# Designing an antibody Fv against a nuclease A inhibitor family protein

A lone histidine at the end of a helix marks a lysine-rich surface on the target, a nuclease A inhibitor family protein from Chroococcales.

Target sequence: MILKVVKLDALGMNLTTSNPLVTKLSKASEGLVYISESDYPYEVIHWDNPNVPLTKDLIAQKANISEGTPCSEVAFDDFFNLDAPDPDWYGEEEKQEAAKQRNLMKIMKDHLTDLKVYRFGEVEIAIYIVGKAANGEIIGLKTTAIET

Starting Fv: VH: EVKLHQSGAELVNPGASVKISCKAPGYSITDGEMEWVKQRPGHGLEWIGEIYPLFDFINYNEKFKDKATFTADTSSNTAYMQLSSLTSDDSAVYYCAKGYDIYWGQGTTVTVSS VL: DIELTQSPSSMYASLGERVTITCKASQDVYDRLNWFQQKPGKSPKTLIYHADNLEDGVPSRFSGSGSGQDYSLIISSLEFEDMGIYYCLQDFDLLLTFGGGTKLELK

Folding the sequences together gives this model.
């Protein structure tokens, strides 16, 4: 059992996981969604790491994924489509959203290593985009895809 | 040539405040973060903190959290650092720096009179 | 905090000499290690970003190498204009940290 120190801000909110990178990712991902048949927001993942490599089994364990759930891995650059230019038809709103997506991806590449994207399940797919932070913790994003 | 343009030198009294500006010519300050750095005479470089103007994220070096305040005005493409409660230890050259490639401003000398 | 230890703290070298300045990080910084030159009375100038990428306009006699915790700045043939102080910086952690600097002087 790991004891956590509970800290409160001026409004009495819990500060026990006040990691600057977690805060930065949370703010950078606000309002963004992963687009599939149903759009889902991103949630920040913050887990300790027993100093072992990131693997699908480790992430499945941390995420409480049922044994036997199908899993596939996607390259981080492919998931975020890093090299695709903005389509010519993009208006101001689409350009701003694309810039936020690129900024989110840049933050993750700058401050995380061993970036992995794991997809768990079929039809309703849990997607985990995770890496290792400087302090050794597992940090990343979770979202959901619907694919029929 | 200078990639970031900072406001001019300041001579101020102890206990006063000063606000340093940093203007980016030709690119948006919303593209990534702006860094602030302190250099005292005969000392090395010391990171004060960063601001991400696009989503109003600020991260201060714990050493400076009660000394420095960052703001940005995206309409004028200018970042600001205010230093408060000035003492002689605050006499230094202050730099803004931008991005991965770290473009540096020309520096702003702050001298706190005795 | 990730500490950066530069070696040497100062050195003398002759024109045309190959110069190597090192920066050791207290942990792996995954190539997020940058090098700057500061001439007297001037602002720092970026030389190398992310371990080995030469900044535009920097002479090709400058190069960077290394990985993990151990990084080097190399001047293949020292020139008079290369005098100054050299700093490393890591930007892997959100808390950016600088090395202590290396003062380079001509013999």
């Amino acid at each position: 059992m790991i004891l956590k120190v509970v800290k409160l801000d001026a409004l009495g909110m819990n500060l026990t996981t006040s990691n600057p990178l977690v805060t930065k990712l949370s703010k950078a991902s606000e309002g963004l969604v992963y687009i599939s048949e149903s759009d889902y927001p991103y949630e920040v993942i913050h887990w300790d790491n027993p100093n072992v490599p990131l693997t699908k089994d480790l992430i499945a364990q941390k995420a409480n994924i049922s044994e036997g759930t199908p899993c596939s891995e996607v390259a981080f650059d492919d998931f975020f489509n890093l090299d695709a230019p903005d389509p010519d038809w993009y208006g101001e709103e689409e350009k701003q959203e694309a810039a936020k997506q690129r900024n989110l991806m840049k933050i993750m590449k700058d401050h995380l290593t061993d970036l992995k994207v794991y997809r768990f399940g079929e039809v309703e797919i849990a997607i985990y985009i995770v890496g290792k932070a400087a302090n050794g913790e597992i940090i990343g994003l979770k979202t959901t895809a619907i694919e029929t | 040539e200078v990639k970031l343009h900072q406001s001019g030198a300041e001579l101020v009294n102890p206990g006063a405040s000063v606000k340093i500006s940093c203007k980016a010519p030709g690119y948006s300050i919303t593209d990534g973060e702006m860094e602030w750095v302190k250099q005292r005479p005969g000392h090395g470089l010391e990171w004060i903190g960063e601001i991400y103007p696009l989503f109003d994220f600020i991260n201060y070096n714990e050493k400076f959290k009660d000394k420095a305040t960052f703001t940005a005005d995206t309409s004028s493409n200018t970042a600001y650092m205010q230093l408060s409660s000035l003492t002689s230890d605050d006499s230094a050259v202050y730099y803004c720096a931008k991005g991965y490639d770290i473009y540096w401003g020309q520096g702003t000398t702050v001298t706190v009179s005795s | 905090d990730i500490e950066l230890t530069q070696s040497p703290s100062s050195m003398y070298a002759s024109l045309g000499e190959r110069v190597t300045i090192t920066c050791k990080a207290s942990q792996d910084v995954y190539d997020r290690l940058n090098w700057f030159q500061q001439k007297p009375g001037k602002s720092p100038k970026t030389l190398i970003y992310h371990a080995d990428n030469l900044e535009d306009g920097v002479p090709s006699r400058f190069s960077g190498s290394g990985s993990g915790q151990d990084y080097s700045l190399i001047i293949s043939s020292l020139e008079f204009e290369d005098m100054g102080i050299y700093y490393c910086l890591q930007d892997f952690d959100l808390l950016l940290t600088f090395g202590g600097g290396t003062k380079l002087e001509l013999k």

All structures and outcomes here are computed predictions, and none comes from an experiment. Binder residues are labelled VH or VL and numbered sequentially along each chain; unlabelled residues are the target's. Each step makes several swaps in the template, the best design so far.

1. VH Glu50 to Trp replaces a salt bridge partner of Lys24, VH Tyr100 to Lys a ring against Lys106, and VL Asp91 to Ala an acid grazing Asp110 and His111. The predicted effect is strongly negative. No reliable pose emerges, so contacts cannot explain it.

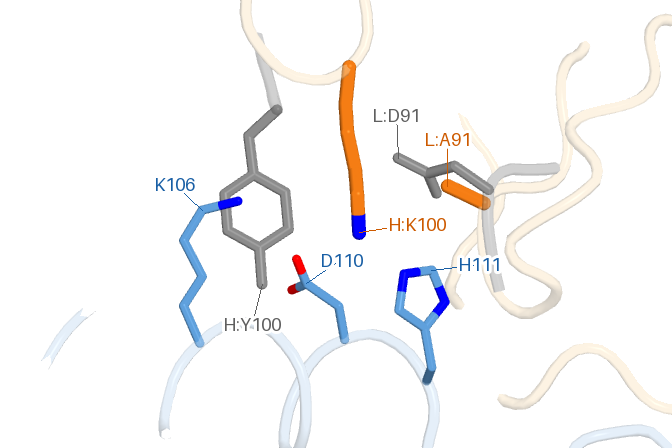
VH Tyr100 to Lys and VL Asp91 to Ala are overlaid on the template pose by Lys106, Asp110 and His111, with old side chains gray, new ones orange and target residues blue. Only one of the repeated predictions is pictured each time, with dashes for its possible hydrogen bonds; the description keeps to bonds found in a majority of the models.

2. VH Phe55 to Leu and VH Phe57 to Gln remove two CDR-H2 rings, the first against Lys27, Ala28 and Asn103, the second against Thr23 and Lys24. This is expected to hurt greatly. The pose shifts: the leucine meets Lys100 and Asn103, while the glutamine only brushes Lys27. The rings may together help seat the loop.

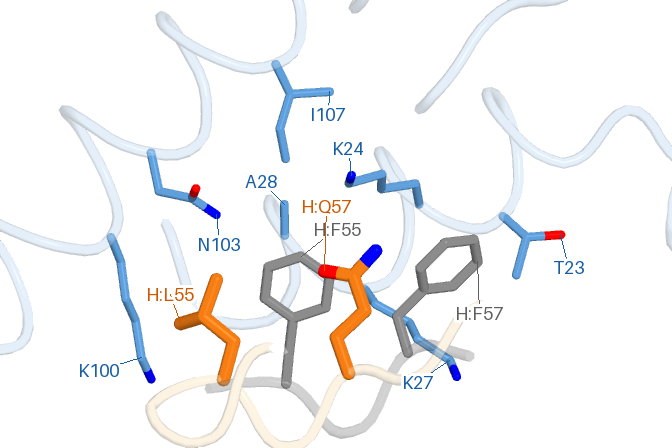
VH Phe55 to Leu and VH Phe57 to Gln are shown with residues including Lys24, Lys27 and Asn103.

3. VH Phe57 to Glu changes the ring on Thr23 and Lys24, and VL Leu94 to Ile a side chain on Pro20, Leu21 and His111. The predicted effect is about neutral. The glutamate hardly reaches the target, but the isoleucine keeps those partners and adds Lys24, perhaps compensating. The template stays.

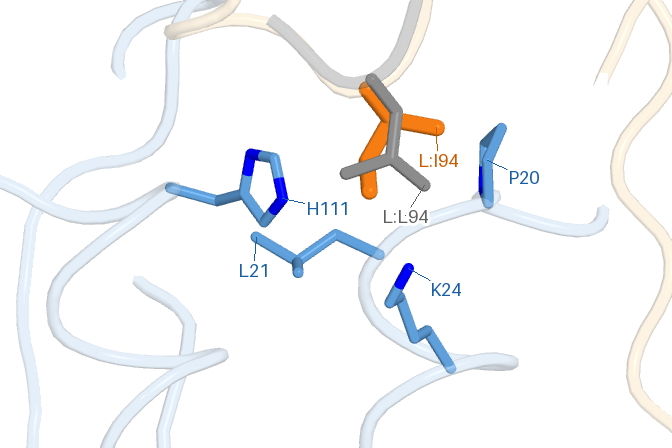
VL Leu94 to Ile is shown with Pro20, Leu21, Lys24 and His111.

4. VH Phe57 to Met replaces the same ring, while VL Phe92 to Tyr alters a CDR-L3 residue covering His111 through Thr113, Ala133 and Ala134. The pair is expected to hurt. The methionine rests on Lys27, and the tyrosine leaves its patch, losing a backbone hydrogen bond to His111, a plausible cost.

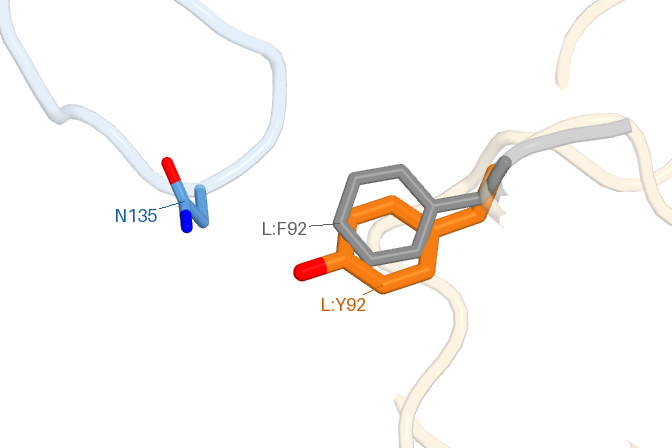
VL Phe92 to Tyr is shown near Asn135, with the old binder overlaid on the new pose.

5. VH Tyr52 to Arg, VH Tyr100 to Thr and VL Phe92 to Trp change rings lying, respectively, on Lys24 and Ile107, on Lys106, and around His111. The predicted effect is severely negative. Without a dependable pose, the cause remains open.

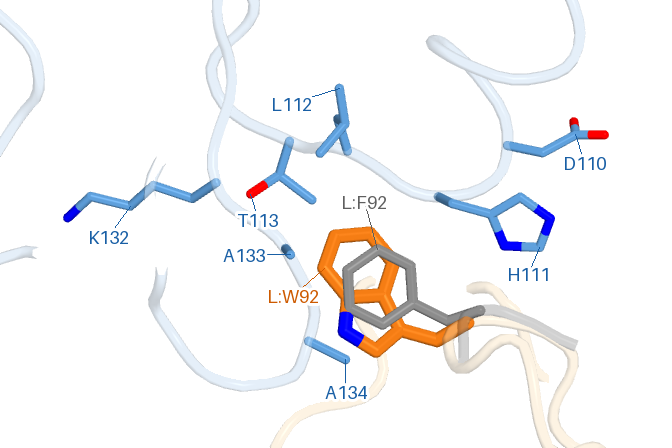
VL Phe92 to Trp is overlaid on the template pose near His111, Thr113 and Ala134.

6. VH Leu54 to Asn and VL Gln27 to Tyr alter faint contacts with Asn103 and Ala134, respectively; VL Leu94 to Tyr alters packing against Pro20, Leu21 and His111. The predicted effect is negative. The Fv docks differently, with VL Tyr94 hydrogen bonding to Asp110 and His111, possibly because its ring outgrows the original niche.

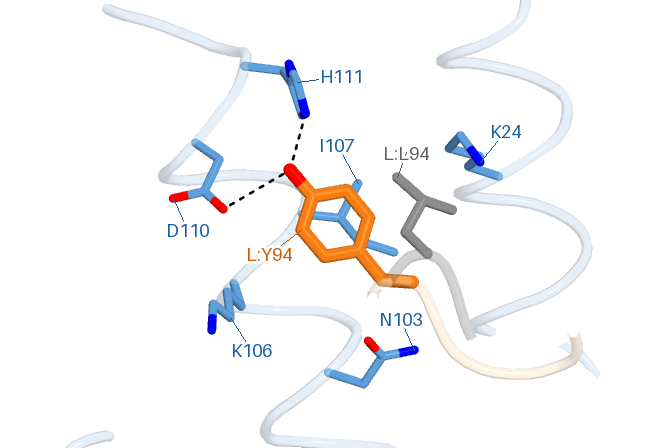
VL Leu94 to Tyr is shown near Ile107, Asp110 and His111, with the old binder overlaid on the new pose.

7. VH Ile58 to Thr changes a residue with no lasting contact, and VL Phe92 to Leu the ring between His111 and Ala134. This is expected to help, and both swaps enter the template. The leucine keeps those two partners and the backbone bond to His111, while VL Asp91 gains another. A smaller hydrophobe may let the loop settle closer.

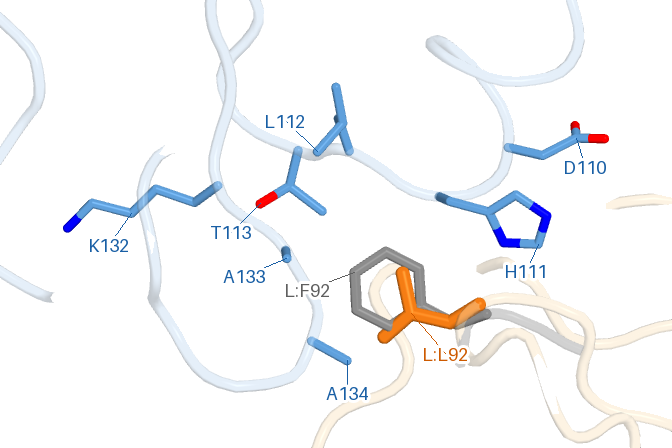
VL Phe92 to Leu is shown with residues including His111, Thr113 and Ala134.

8. VH Thr30 to Ile changes a residue skimming Ala99 and Asn103, VH Glu50 to Phe the acid paired with Lys24, and VH Leu54 to Gln a residue now against Gln96, Ala99 and Lys100. The set is expected to hurt badly, and no clear pose forms. As in step 1, a ring at VH 50 may fit poorly, though neither step isolates it.

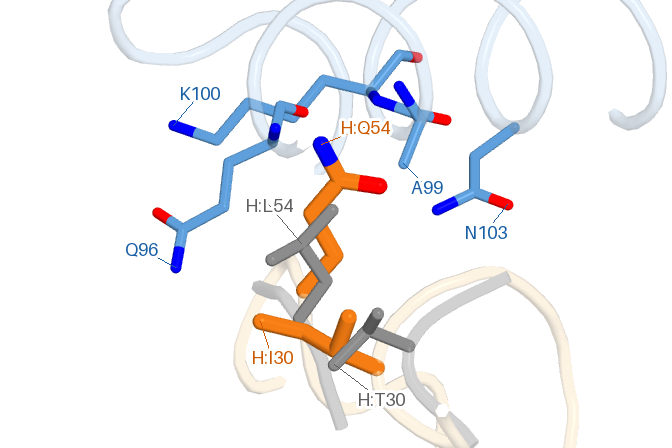
VH Leu54 to Gln and VH Thr30 to Ile are overlaid on the template pose by Gln96, Ala99, Lys100 and Asn103.

9. VH Tyr52 to Phe edits a residue that hydrogen bonds to Lys24 and touches Ile107. With it come VH Tyr100 to Ser, now only grazing Lys106, and VL Asp31 to Lys, without steady contact. The predicted effect is positive, and all three carry forward. The phenylalanine adds Asn103, and VH Glu33 switches its salt bridge from Lys106 to Lys24. Removing the hydroxyl may free Lys24 for that pairing.

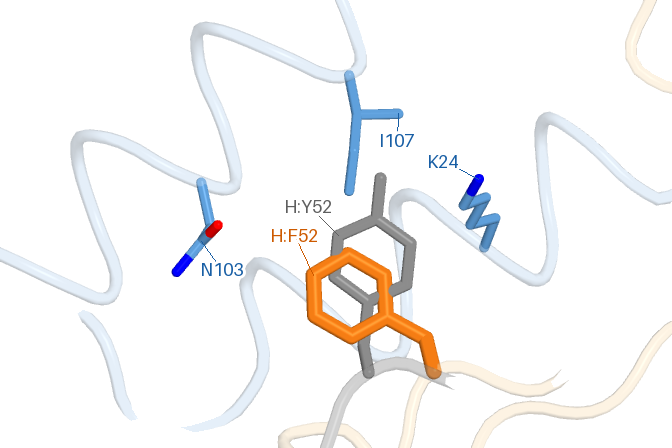
VH Tyr52 to Phe is shown with Lys24, Asn103 and Ile107.

10. In CDR-L1, VL Tyr30 to Lys replaces a ring on Thr113, and VL Arg32 to Ala a hydrogen bond donor to the backbone of Lys109 and Asp110. The predicted effect is strongly negative. The lysine still reaches Thr113 but the alanine holds nothing, pointing to the lost bonds as the likelier cause.

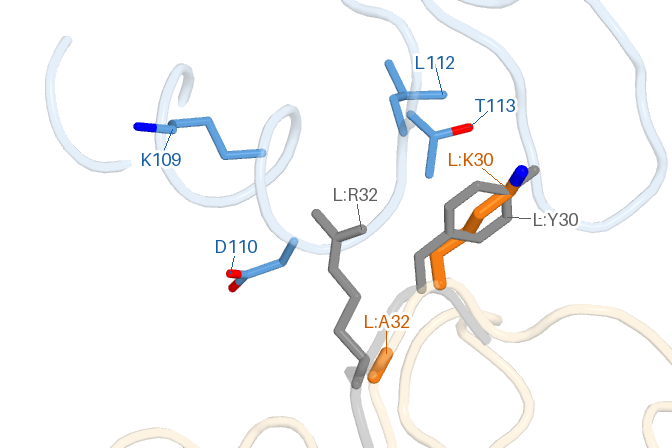
VL Arg32 to Ala and VL Tyr30 to Lys are shown with Lys109, Asp110, Leu112 and Thr113.

11. VL Tyr30 to Gly removes the side chain on Thr113, and VL Leu92 to Asn changes the one on His111 and Ala134. These swaps are expected to hurt greatly. The glycine loses contact, and the asparagine only skims its partners, without the backbone bond. Lost nonpolar packing probably loosens both loops.

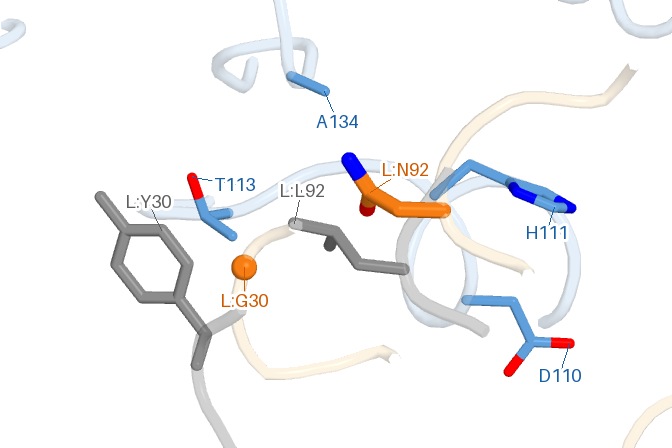
VL Leu92 to Asn and VL Tyr30 to Gly are shown with Asp110, His111, Thr113 and Ala134.

12. VH Phe57 to Gln replaces the ring across Thr23, Lys24 and Lys27, and VL Arg32 to Ile the donor to Lys109 and Asp110. The predicted effect is large and negative. There is no trustworthy pose to inspect, although an isoleucine side chain cannot supply arginine's hydrogen bonds.

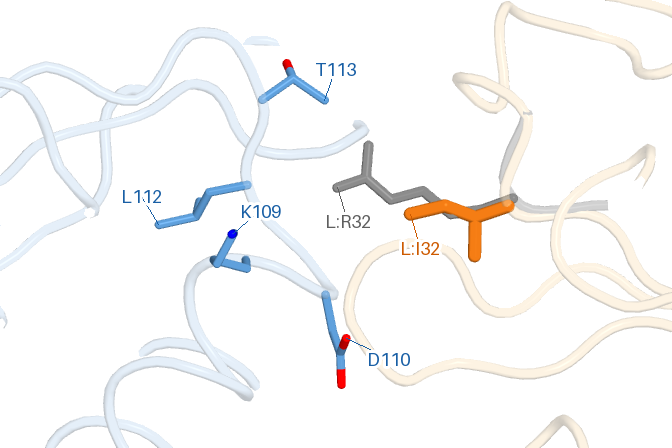
VL Arg32 to Ile is overlaid on the template pose by Lys109, Asp110, Leu112 and Thr113.

13. VL Tyr30 to His changes the ring on Thr113, and VL Asp91 to Ser the acid brushing Asp110 and His111. The pair is expected to help and joins the template. The histidine retains Thr113, and the serine's backbone bonds to His111. Removing a negative charge near Asp110 may ease repulsion.

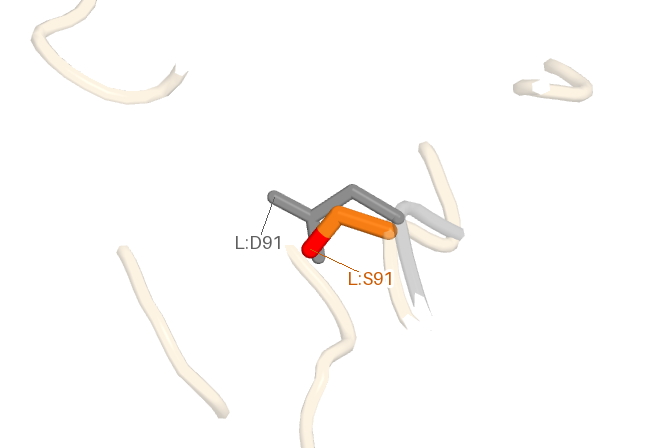
VL Asp91 to Ser is shown with no target residue close enough to draw.

14. VH Phe55 to Tyr modifies a ring among Lys27, Ala28, Lys100, Asn103 and Ile107; VL Leu92 to Tyr enlarges the residue on His111 and Ala134. The predicted effect is strongly negative. VL Tyr92 keeps its contacts and adds Thr113, but VH Tyr55 retains only Lys27 and bonds to the Glu30 backbone. Its hydroxyl may not suit the former hollow.

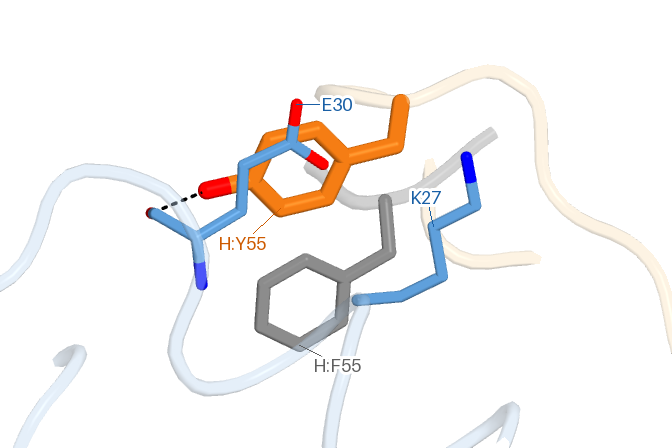
VH Phe55 to Tyr is shown with Lys27 and Glu30, with the old binder overlaid on the new pose.

15. VH Glu50 to Thr replaces an acid paired with Lys24, and VH Leu54 to Met a side chain on Lys100. Little change is expected, and the template stands. The methionine keeps Lys100, while the threonine makes no steady contact. The lost bridge seems dispensable, perhaps because VH Glu33 also pairs with Lys24.

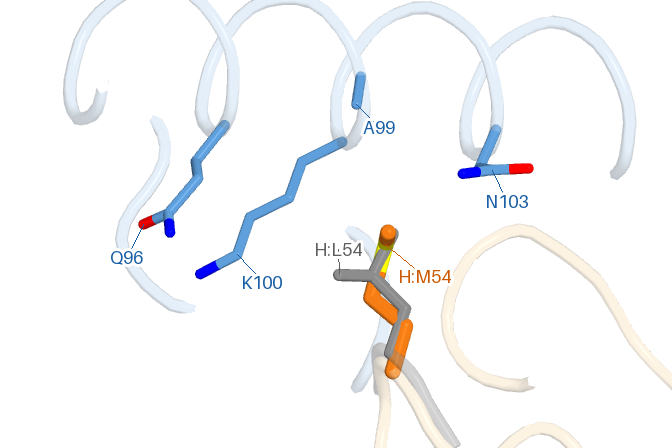
VH Leu54 to Met is shown with Gln96, Ala99, Lys100 and Asn103.

16. VH Ser100 to Leu alters a glancing CDR-H3 contact with Lys106, and VL Asp93 to Tyr a residue against Ala134. This is expected to hurt severely. The leucine finds no partner, and the tyrosine stays on Ala134. Hydrogen bonds to Lys27 and Ala134 vanish elsewhere, but the local contacts do not explain so large an effect.

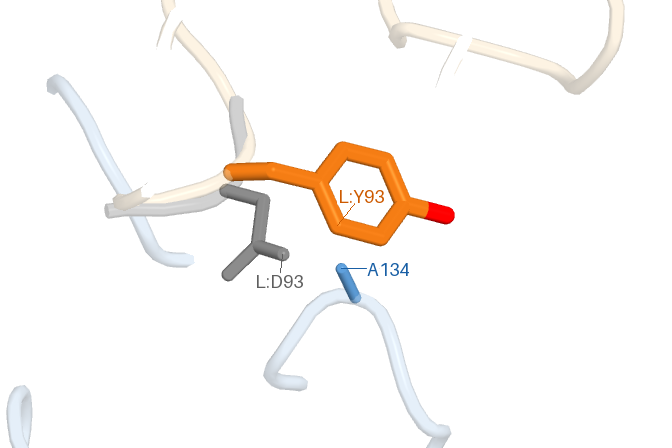
VL Asp93 to Tyr is shown with Ala134.

17. VH Phe57 to Leu changes the ring on Thr23, Lys24 and Lys27, and VL Arg32 to Met the donor to the backbone of Lys109, Asp110 and now Leu112. The predicted effect is negative. The leucine keeps both lysines, while the methionine merely grazes Lys109 and Asp110. The missing hydrogen bonds probably contribute.

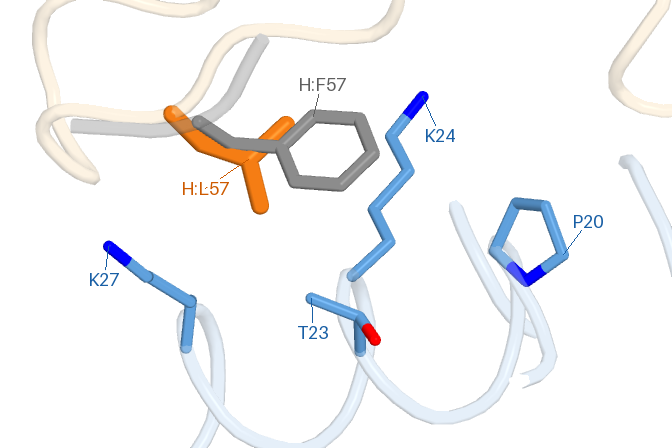
VH Phe57 to Leu is shown with Pro20, Thr23, Lys24 and Lys27.

The best design is the template from step 13, predicted to be far better than the start. It combines VH Phe52, VH Thr58 and VH Ser100 with VL His30, VL Lys31, VL Ser91 and VL Leu92.

Final Fv: VH: EVKLHQSGAELVNPGASVKISCKAPGYSITDGEMEWVKQRPGHGLEWIGEIFPLFDFTNYNEKFKDKATFTADTSSNTAYMQLSSLTSDDSAVYYCAKGSDIYWGQGTTVTVSS VL: DIELTQSPSSMYASLGERVTITCKASQDVHKRLNWFQQKPGKSPKTLIYHADNLEDGVPSRFSGSGSGQDYSLIISSLEFEDMGIYYCLQSLDLLLTFGGGTKLELK

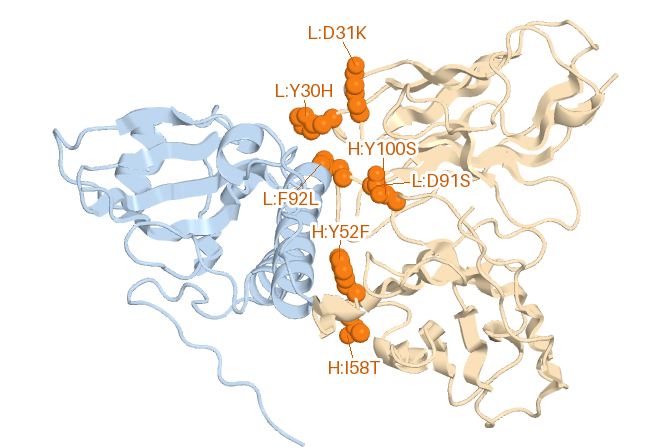
The final complex shows the target in pale blue and the binder in pale orange, with side chains changed from the start as orange spheres.

No swap is tested alone, so the preferences at each position are inferences. Around His111, the predictions favor backbone hydrogen bonds from VL 91 and VL 92, with a small neutral residue at the first and leucine at the second. They also favor an aliphatic side chain at VL 94, a ring at VL 30 against Thr113, and arginine at VL 32 to bond to the target backbone where the helix ends.

Along the lysine-rich helices, they favor phenylalanines at VH 52 and VH 55, suited to Ile107 and the lysines' hydrocarbon stems, and an acid at VH 33 facing Lys24. VH Phe57 and VH Glu50 add contacts, though each can be replaced in one setting. The changes to avoid are removing VL Arg32, putting tyrosine at VH 55 or VL 94, placing a ring at VH 50, and making VL 92 polar or bulky.